Tuning a minibinder against a DUF2188 domain-containing protein

The target is a DUF2188 domain-containing protein from Bacilli.

Target sequence: MPWDMKDYPASLKNFDPLLRKKTIEIANALLANGYEDDRAIPIAISQAKEWVNDASKEEKEAFDKEKNPKKSDKHDTSSSNPKLLDNAVEVFYEDDHWVVKTKEAKRASDTFDKKSDAVDRAHEIAENKDSEVIIYKKDGSRQK

Starting binder sequence: MSEEERREFVRRTFIEFRILLRVLKYPATDEGMFRVYRMLKRNYPELTFEDFLRFKRLVREMQ

Predicted complex (target, then binder):
Amino acid sequence: MPWDMKDYPASLKNFDPLLRKKTIEIANALLANGYEDDRAIPIAISQAKEWVNDASKEEKEAFDKEKNPKKSDKHDTSSSNPKLLDNAVEVFYEDDHWVVKTKEAKRASDTFDKKSDAVDRAHEIAENKDSEVIIYKKDGSRQK
Amino acid sequence: MSEEERREFVRRTFIEFRILLRVLKYPATDEGMFRVYRMLKRNYPELTFEDFLRFKRLVREMQ
């Protein structure tokens, strides 16, 4: 059953109105995607709190001005299947190291302290496999 | 975590990733998708950057 600002779970009773509104928005989207109430509510609370911590003042003000969530709102209900793609050699930063990873690698990853070393290794692997190198910045954006 | 639990975790978390991306109205750019990943990572520490890269590729293919 979807919620709104007048009909919401008691656990949201003492929330700040902005937090409550965001929680309901996320909860309704989860419910529309097949989540049960007992899973959707806790997930939505946690994610709404993270959104409040991450959002700018402008984003919060804009959201406050949006229409309140309605029980009749439409939601995207597309399901998703994880699909592991391609033979590219990827370079990314994780756990204080630069990692070189191929799609087929079960657990074989080369790790490096320096980005340049990881990039050099990735090009070596990609050349041998006639594939491409994809490099990611620490913020997750793709580098050329 | 068993291999089966890991696959189910990744599948479930990708669904949440897509829901959050759309609900929060973040653009499907590297920056917008990374914001959602960061939020999910704080609640699910076992989510990895490699998982995020998979999620980004899947989102782009579904468009």

Every structure and every effect on binding described here is a computational prediction, not a measurement.

The first candidate carries Tyr44Trp/Glu50Asp/Leu58Lys. Binder Tyr44, in a loop, grazes target Ile43 and Gln47. On helix 3, binder Glu50 forms a salt bridge with target Lys101, and Leu58 rests on target Pro82 and Lys83. With these replacements, predicted affinity falls. Trp44 lies against target Ile43, but Asp50 and Lys58 hold no lasting contact. Aspartate may be too short for the bridge, though its effect is not isolated.

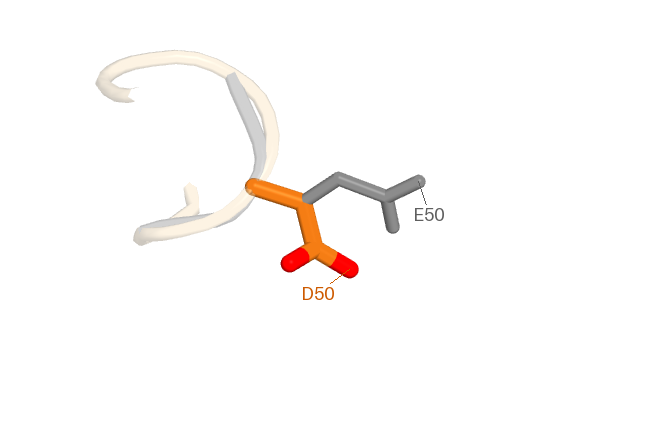
Binder replacement Glu50Asp, with the old side chain gray and the new one orange; target residues, blue in close-ups, are too distant to appear here. Only one of the repeated predictions is pictured each time, with dashes for its possible hydrogen bonds; some don't hold up in repeat predictions, and the text doesn't count them.

Arg11Trp changes a helix 1 residue that only brushes target Pro82. Computed binding is essentially unaltered. The binder shifts and the tryptophan finds no steady partner, suggesting that its large ring has nothing to grip here.

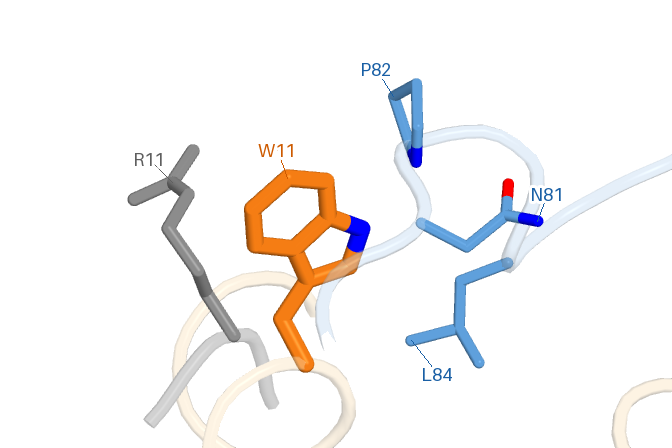
Binder Arg11Trp with target Asn81, Pro82 and Leu84.

Ile15Glu replaces a helix 1 residue in marginal contact with target Tyr35. The prediction is an improvement on the parent sequence, the best design so far, and Glu15 is carried forward. It hydrogen-bonds to target Tyr35, while binder Ile19 settles against the same residue. A polar tip probably suits the tyrosine's hydroxyl better than isoleucine does.

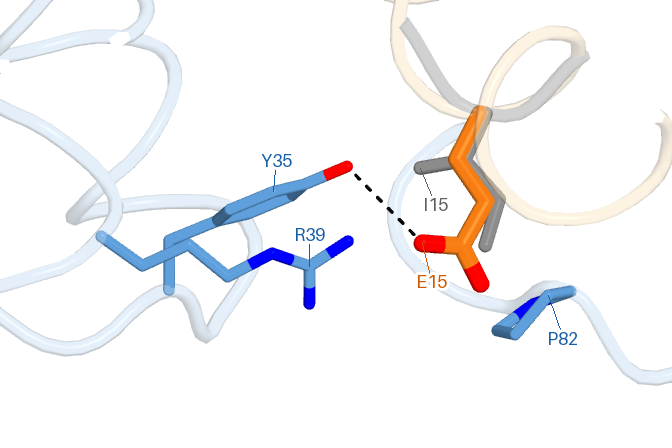
Binder Ile15Glu with target Tyr35, Arg39 and Pro82.

Next comes Arg22Thr/Met39Arg. Binder Arg22, on helix 1, forms a salt bridge with target Asp76, and Met39, on helix 2, lies against target Glu50 and Trp51. The predicted call is greatly reduced binding. Thr22 loses contact. Arg39 gains a bridge to target Asp54 but leaves Trp51, which also loses its hydrogen bond from binder Tyr26. Disturbed packing around that tryptophan is a plausible cause, though either replacement could contribute.

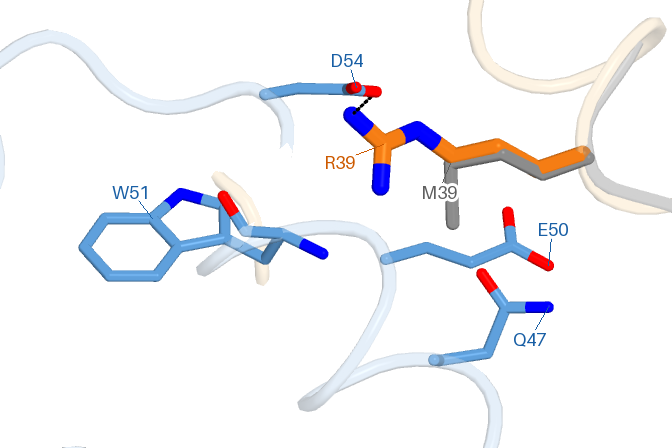
Binder Met39Arg with target Gln47, Glu50, Trp51 and Asp54.

Arg11Met/Arg12Lys/Leu24Lys alters helix 1, where Arg11 skims target Leu85, Arg12 sits near the like-charged target Arg39, and Leu24 nestles against target Lys22 and Trp51. With these replacements, modelled affinity falls sharply. The binder cannot be placed reliably, so its new contacts are unknown. One possibility is that Lys24 forces a positive charge into a greasy spot beside a target lysine.

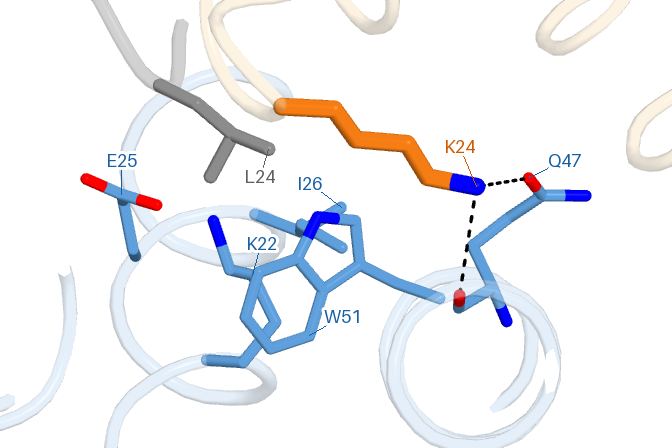
Binder Leu24Lys with target Lys22, Ile26 and Trp51.

In Arg7Glu/Arg35Ser/Asn43Asp, the original Arg7 on helix 1 has no steady partner. On helix 2, Arg35 bridges to target Asp54 and Glu59, and Asn43 hydrogen-bonds to the backbone of target Ser46. Computed binding is far weaker. The pose shifts and Asp43 pairs with target Arg39, while Glu7 and Ser35 stay unengaged. Losing the positive charge opposite the target's acidic patch may outweigh the new pairing.

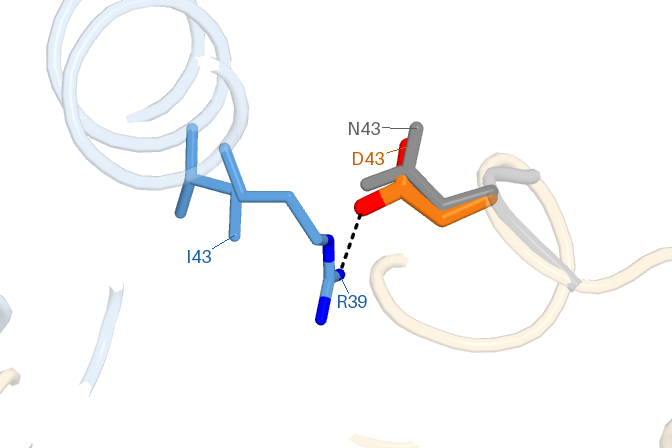
Binder Asn43Asp with target Arg39 and Ile43.

Arg22Glu reverses the charge of the binder residue paired with target Asp76. The prediction shows no real change from the parent sequence, which keeps Arg22. Despite their like charges, Glu22 still lies against target Asp76 and hydrogen-bonds to its backbone. Since the shorter threonine loses this contact, reach may matter more than charge.

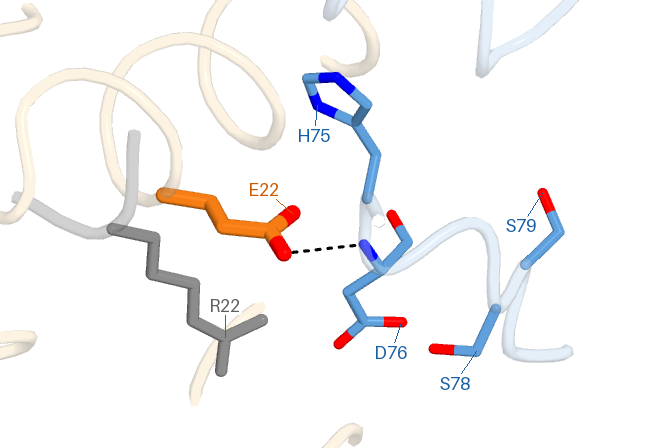
Binder Arg22Glu with target His75, Asp76, Ser78 and Ser79.

Tyr44His changes only the loop residue that grazes target Ile43 and Gln47. It is predicted to reduce binding. His44 remains in faint contact with target Gln47, and the binder shifts. Such light contacts do not explain the loss.

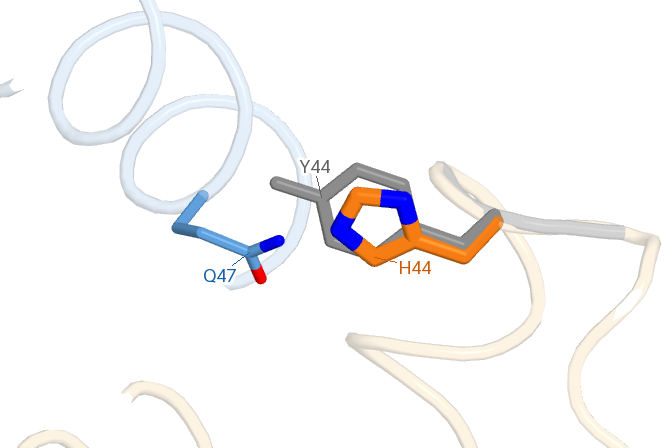
Binder Tyr44His with target Gln47.

Glu15Ile/Glu16Asp/Tyr44Lys replaces that same tyrosine along with two helix 1 residues: Glu15, bonded to target Tyr35, and Glu16, resting on target Ile43. With this set, expected affinity drops. The binder docks differently, with Ile15 just reaching target Asp86, Asp16 making a backbone hydrogen bond with target Tyr35, and Lys44 unengaged. The loss fits the earlier single replacements at binder positions 15 and 44.

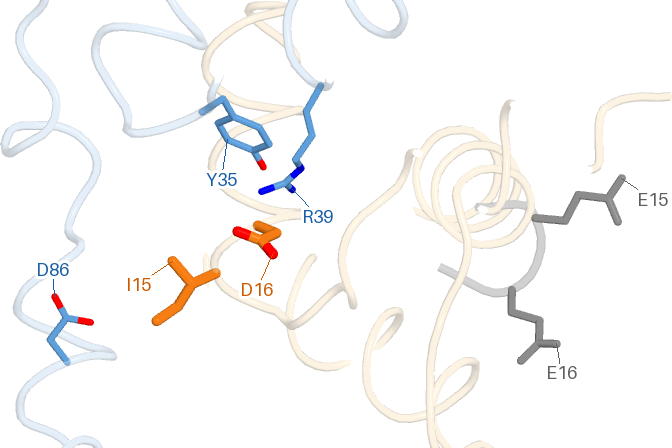
Binder Glu15Ile/Glu16Asp with target Tyr35, Arg39 and Asp86.

Tyr26His alters a binder loop residue that hydrogen-bonds to target Trp51. Computed binding is weaker. His26 makes no stable contact, probably because its shorter side chain cannot reach as far as the tyrosine hydroxyl.

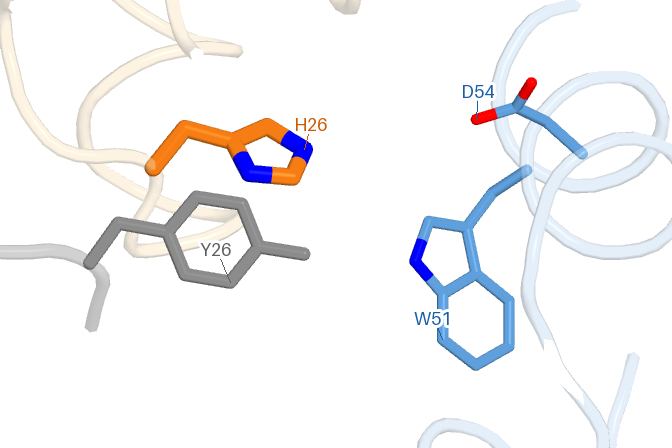
Binder Tyr26His with target Trp51 and Asp54.

Asn43Thr/Leu58Glu replaces the asparagine bonded to the backbone of target Ser46 and a leucine that now leans on target Leu85. This candidate is predicted to improve on the parent sequence, and both replacements are kept. Thr43 hydrogen-bonds to target Gln47, while Glu58 has no steady partner. Binder Leu24, Met39 and Leu53 add packing against target Ile26, Gln47 and Glu90, respectively. The compact threonine may let the helices seat more closely, but neither replacement is tested alone.

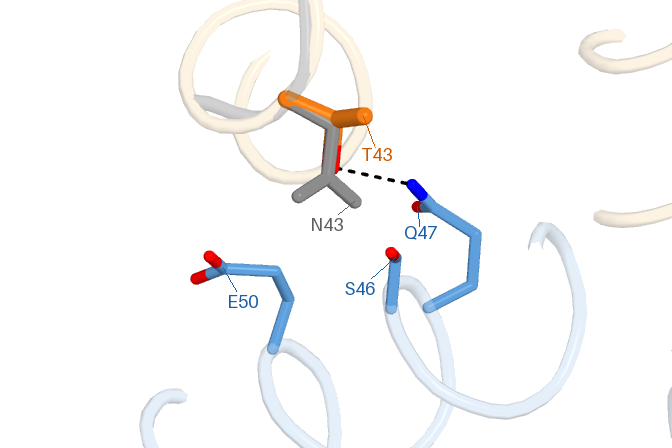
Binder Asn43Thr with target Ser46, Gln47 and Glu50.

The next candidate is Glu16Lys/Leu24Phe/Glu31Asp. Binder Glu16 touches target Ile43, Leu24 fits among target Lys22, Ile26 and Trp51, and binder Glu31 on helix 2 is unengaged. The predicted call is reduced binding. Lys16 adds contact with target Tyr35, Phe24 keeps the leucine's partners, and Asp31 stays free. Binder Ile19, Val23 and Met39 each lose some packing, so the bulkier ring may be propping the surfaces apart.

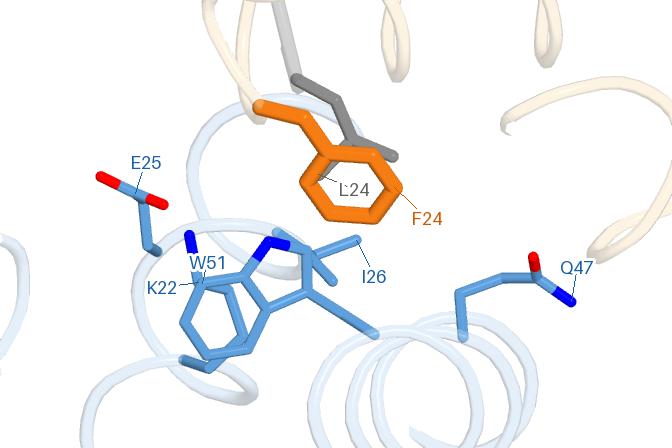
Binder Leu24Phe with target Lys22, Ile26 and Trp51.

Glu15Arg/Glu16Ile/Arg57Lys replaces the glutamates that meet target Tyr35 and Ile43, plus a helix 3 arginine currently without a steady partner. With these replacements, predicted affinity rises, and the candidate becomes the parent sequence. Arg15 lies against target Tyr35 and hydrogen-bonds to the backbone of target Asn33. Ile16 meets target Ile43, while Lys57 only skims target Leu85 and Asp86. Arginine's reach and the hydrophobic match between isoleucines are both plausible contributors.

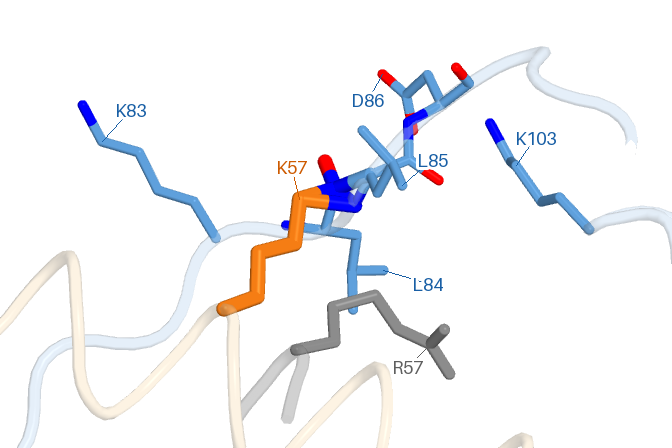
Binder Arg57Lys with target Lys83, Leu84, Leu85, Asp86 and Lys103.

Leu24Phe/Arg35Trp/Leu53Ser spans all three helices. Binder Leu24 contacts target Lys22 and Trp51, Arg35 bridges to target Asp54 and Glu59, and Leu53 rests on target Glu90 and Tyr136. Computed binding is much weaker. In a shifted pose, Phe24 touches target Ile26 and Trp51, Trp35 leans on target Asp54 without a salt bridge, and Ser53 loses contact. Lost charge pairing and lost packing probably compound each other.

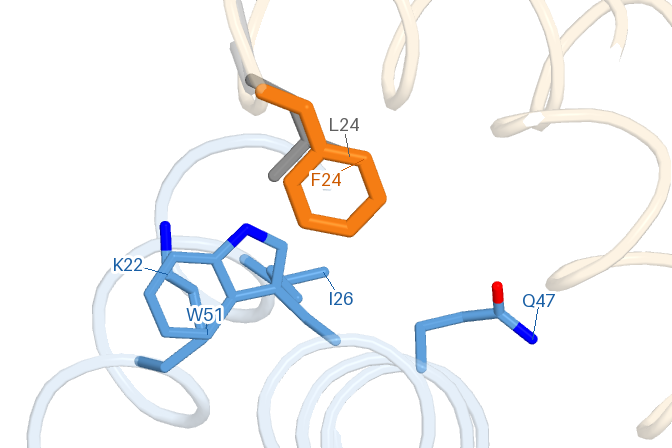
Binder Leu24Phe with target Lys22, Ile26, Gln47 and Trp51.

Lys57Arg restores arginine where the binder's lysine skims target Leu85 and Asp86. The prediction is about level with the parent sequence, so Lys57 stays. Arg57 also just grazes target Leu85, which suggests that the earlier gain comes from binder position 15, position 16 or both.

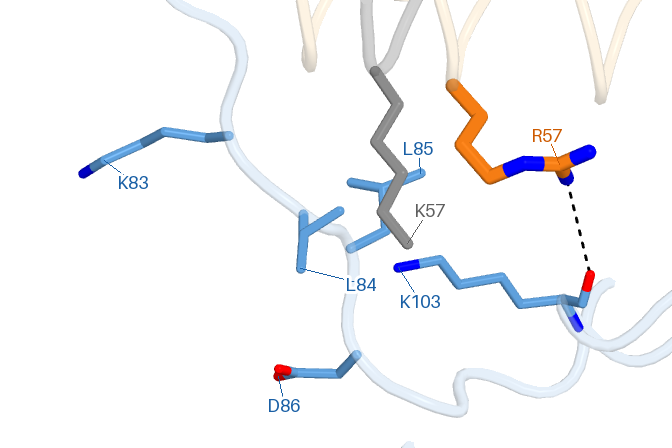
Binder Lys57Arg with target Lys83, Leu84, Leu85, Asp86 and Lys103.

Arg18Ser shortens a helix 1 residue that lightly touches target Ser78 and Ser79. It is predicted to do little to binding and is not kept. Ser18 has no lasting contact, so the arginine probably contributes little in this parent sequence.

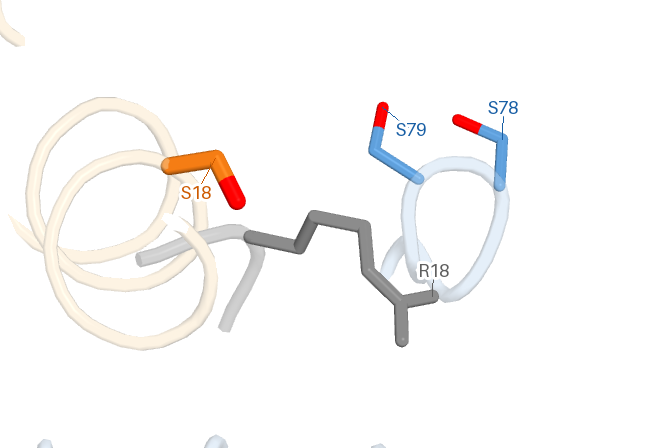
Binder Arg18Ser with target Ser78 and Ser79.

Leu40Thr/Glu58Val changes a helix 2 leucine that brushes target Gln47 and a glutamate now resting on target Pro82. With this pair, modelled affinity falls. Thr40 still brushes target Gln47, but the binder shifts and Val58 meets target Lys129. The contacts offer no clear cause, though both new residues are beta-branched and could weaken their helices.

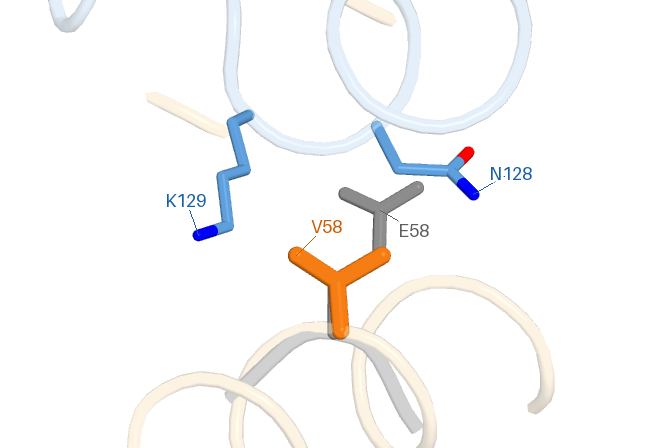
Binder Glu58Val with target Asn128 and Lys129.

The best design overall carries Ile15Arg/Glu16Ile/Asn43Thr/Arg57Lys/Leu58Glu. It is predicted to bind far better than the starting binder, with a confidently modelled interface.

Final binder sequence: MSEEERREFVRRTFRIFRILLRVLKYPATDEGMFRVYRMLKRTYPELTFEDFLRFKKEVREMQ

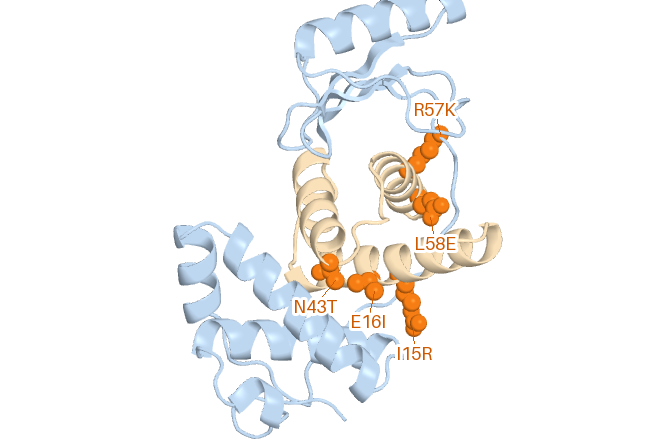
The final complex, with the target pale blue, the binder pale orange and side chains that differ from the start as orange spheres.

The predictions favor a hydrophobic face on binder helix 1, made of Ile16, Ile19, Leu20, Val23 and Leu24, against a target surface that includes Ile26, Ala29, Leu30, Ile43 and Trp51. Binder position 15 does best with a long, hydrogen-bonding side chain that reaches target Tyr35, and position 22 accepts a long side chain of either charge. Around target Trp51, the favored binder keeps Tyr26 and Met39, with Thr43 bonding to nearby target Gln47. Binder Arg35, Arg38 and Arg42 supply positive charge opposite target Glu50, Asp54 and Glu59. On helix 3, binder Phe49 and Leu53 cover target Tyr136, and binder Glu50 pairs with target Lys101.

Binder positions 11, 18 and 57 tolerate the single replacements tried. The predictions argue most directly against trading binder Tyr26 or Tyr44 for histidine. With less certainty, because the replacements come in groups, they also disfavor charge or extra bulk at binder position 24, arginine at 39, loss of the positive charge at 35, and shorter side chains at 50 and 53.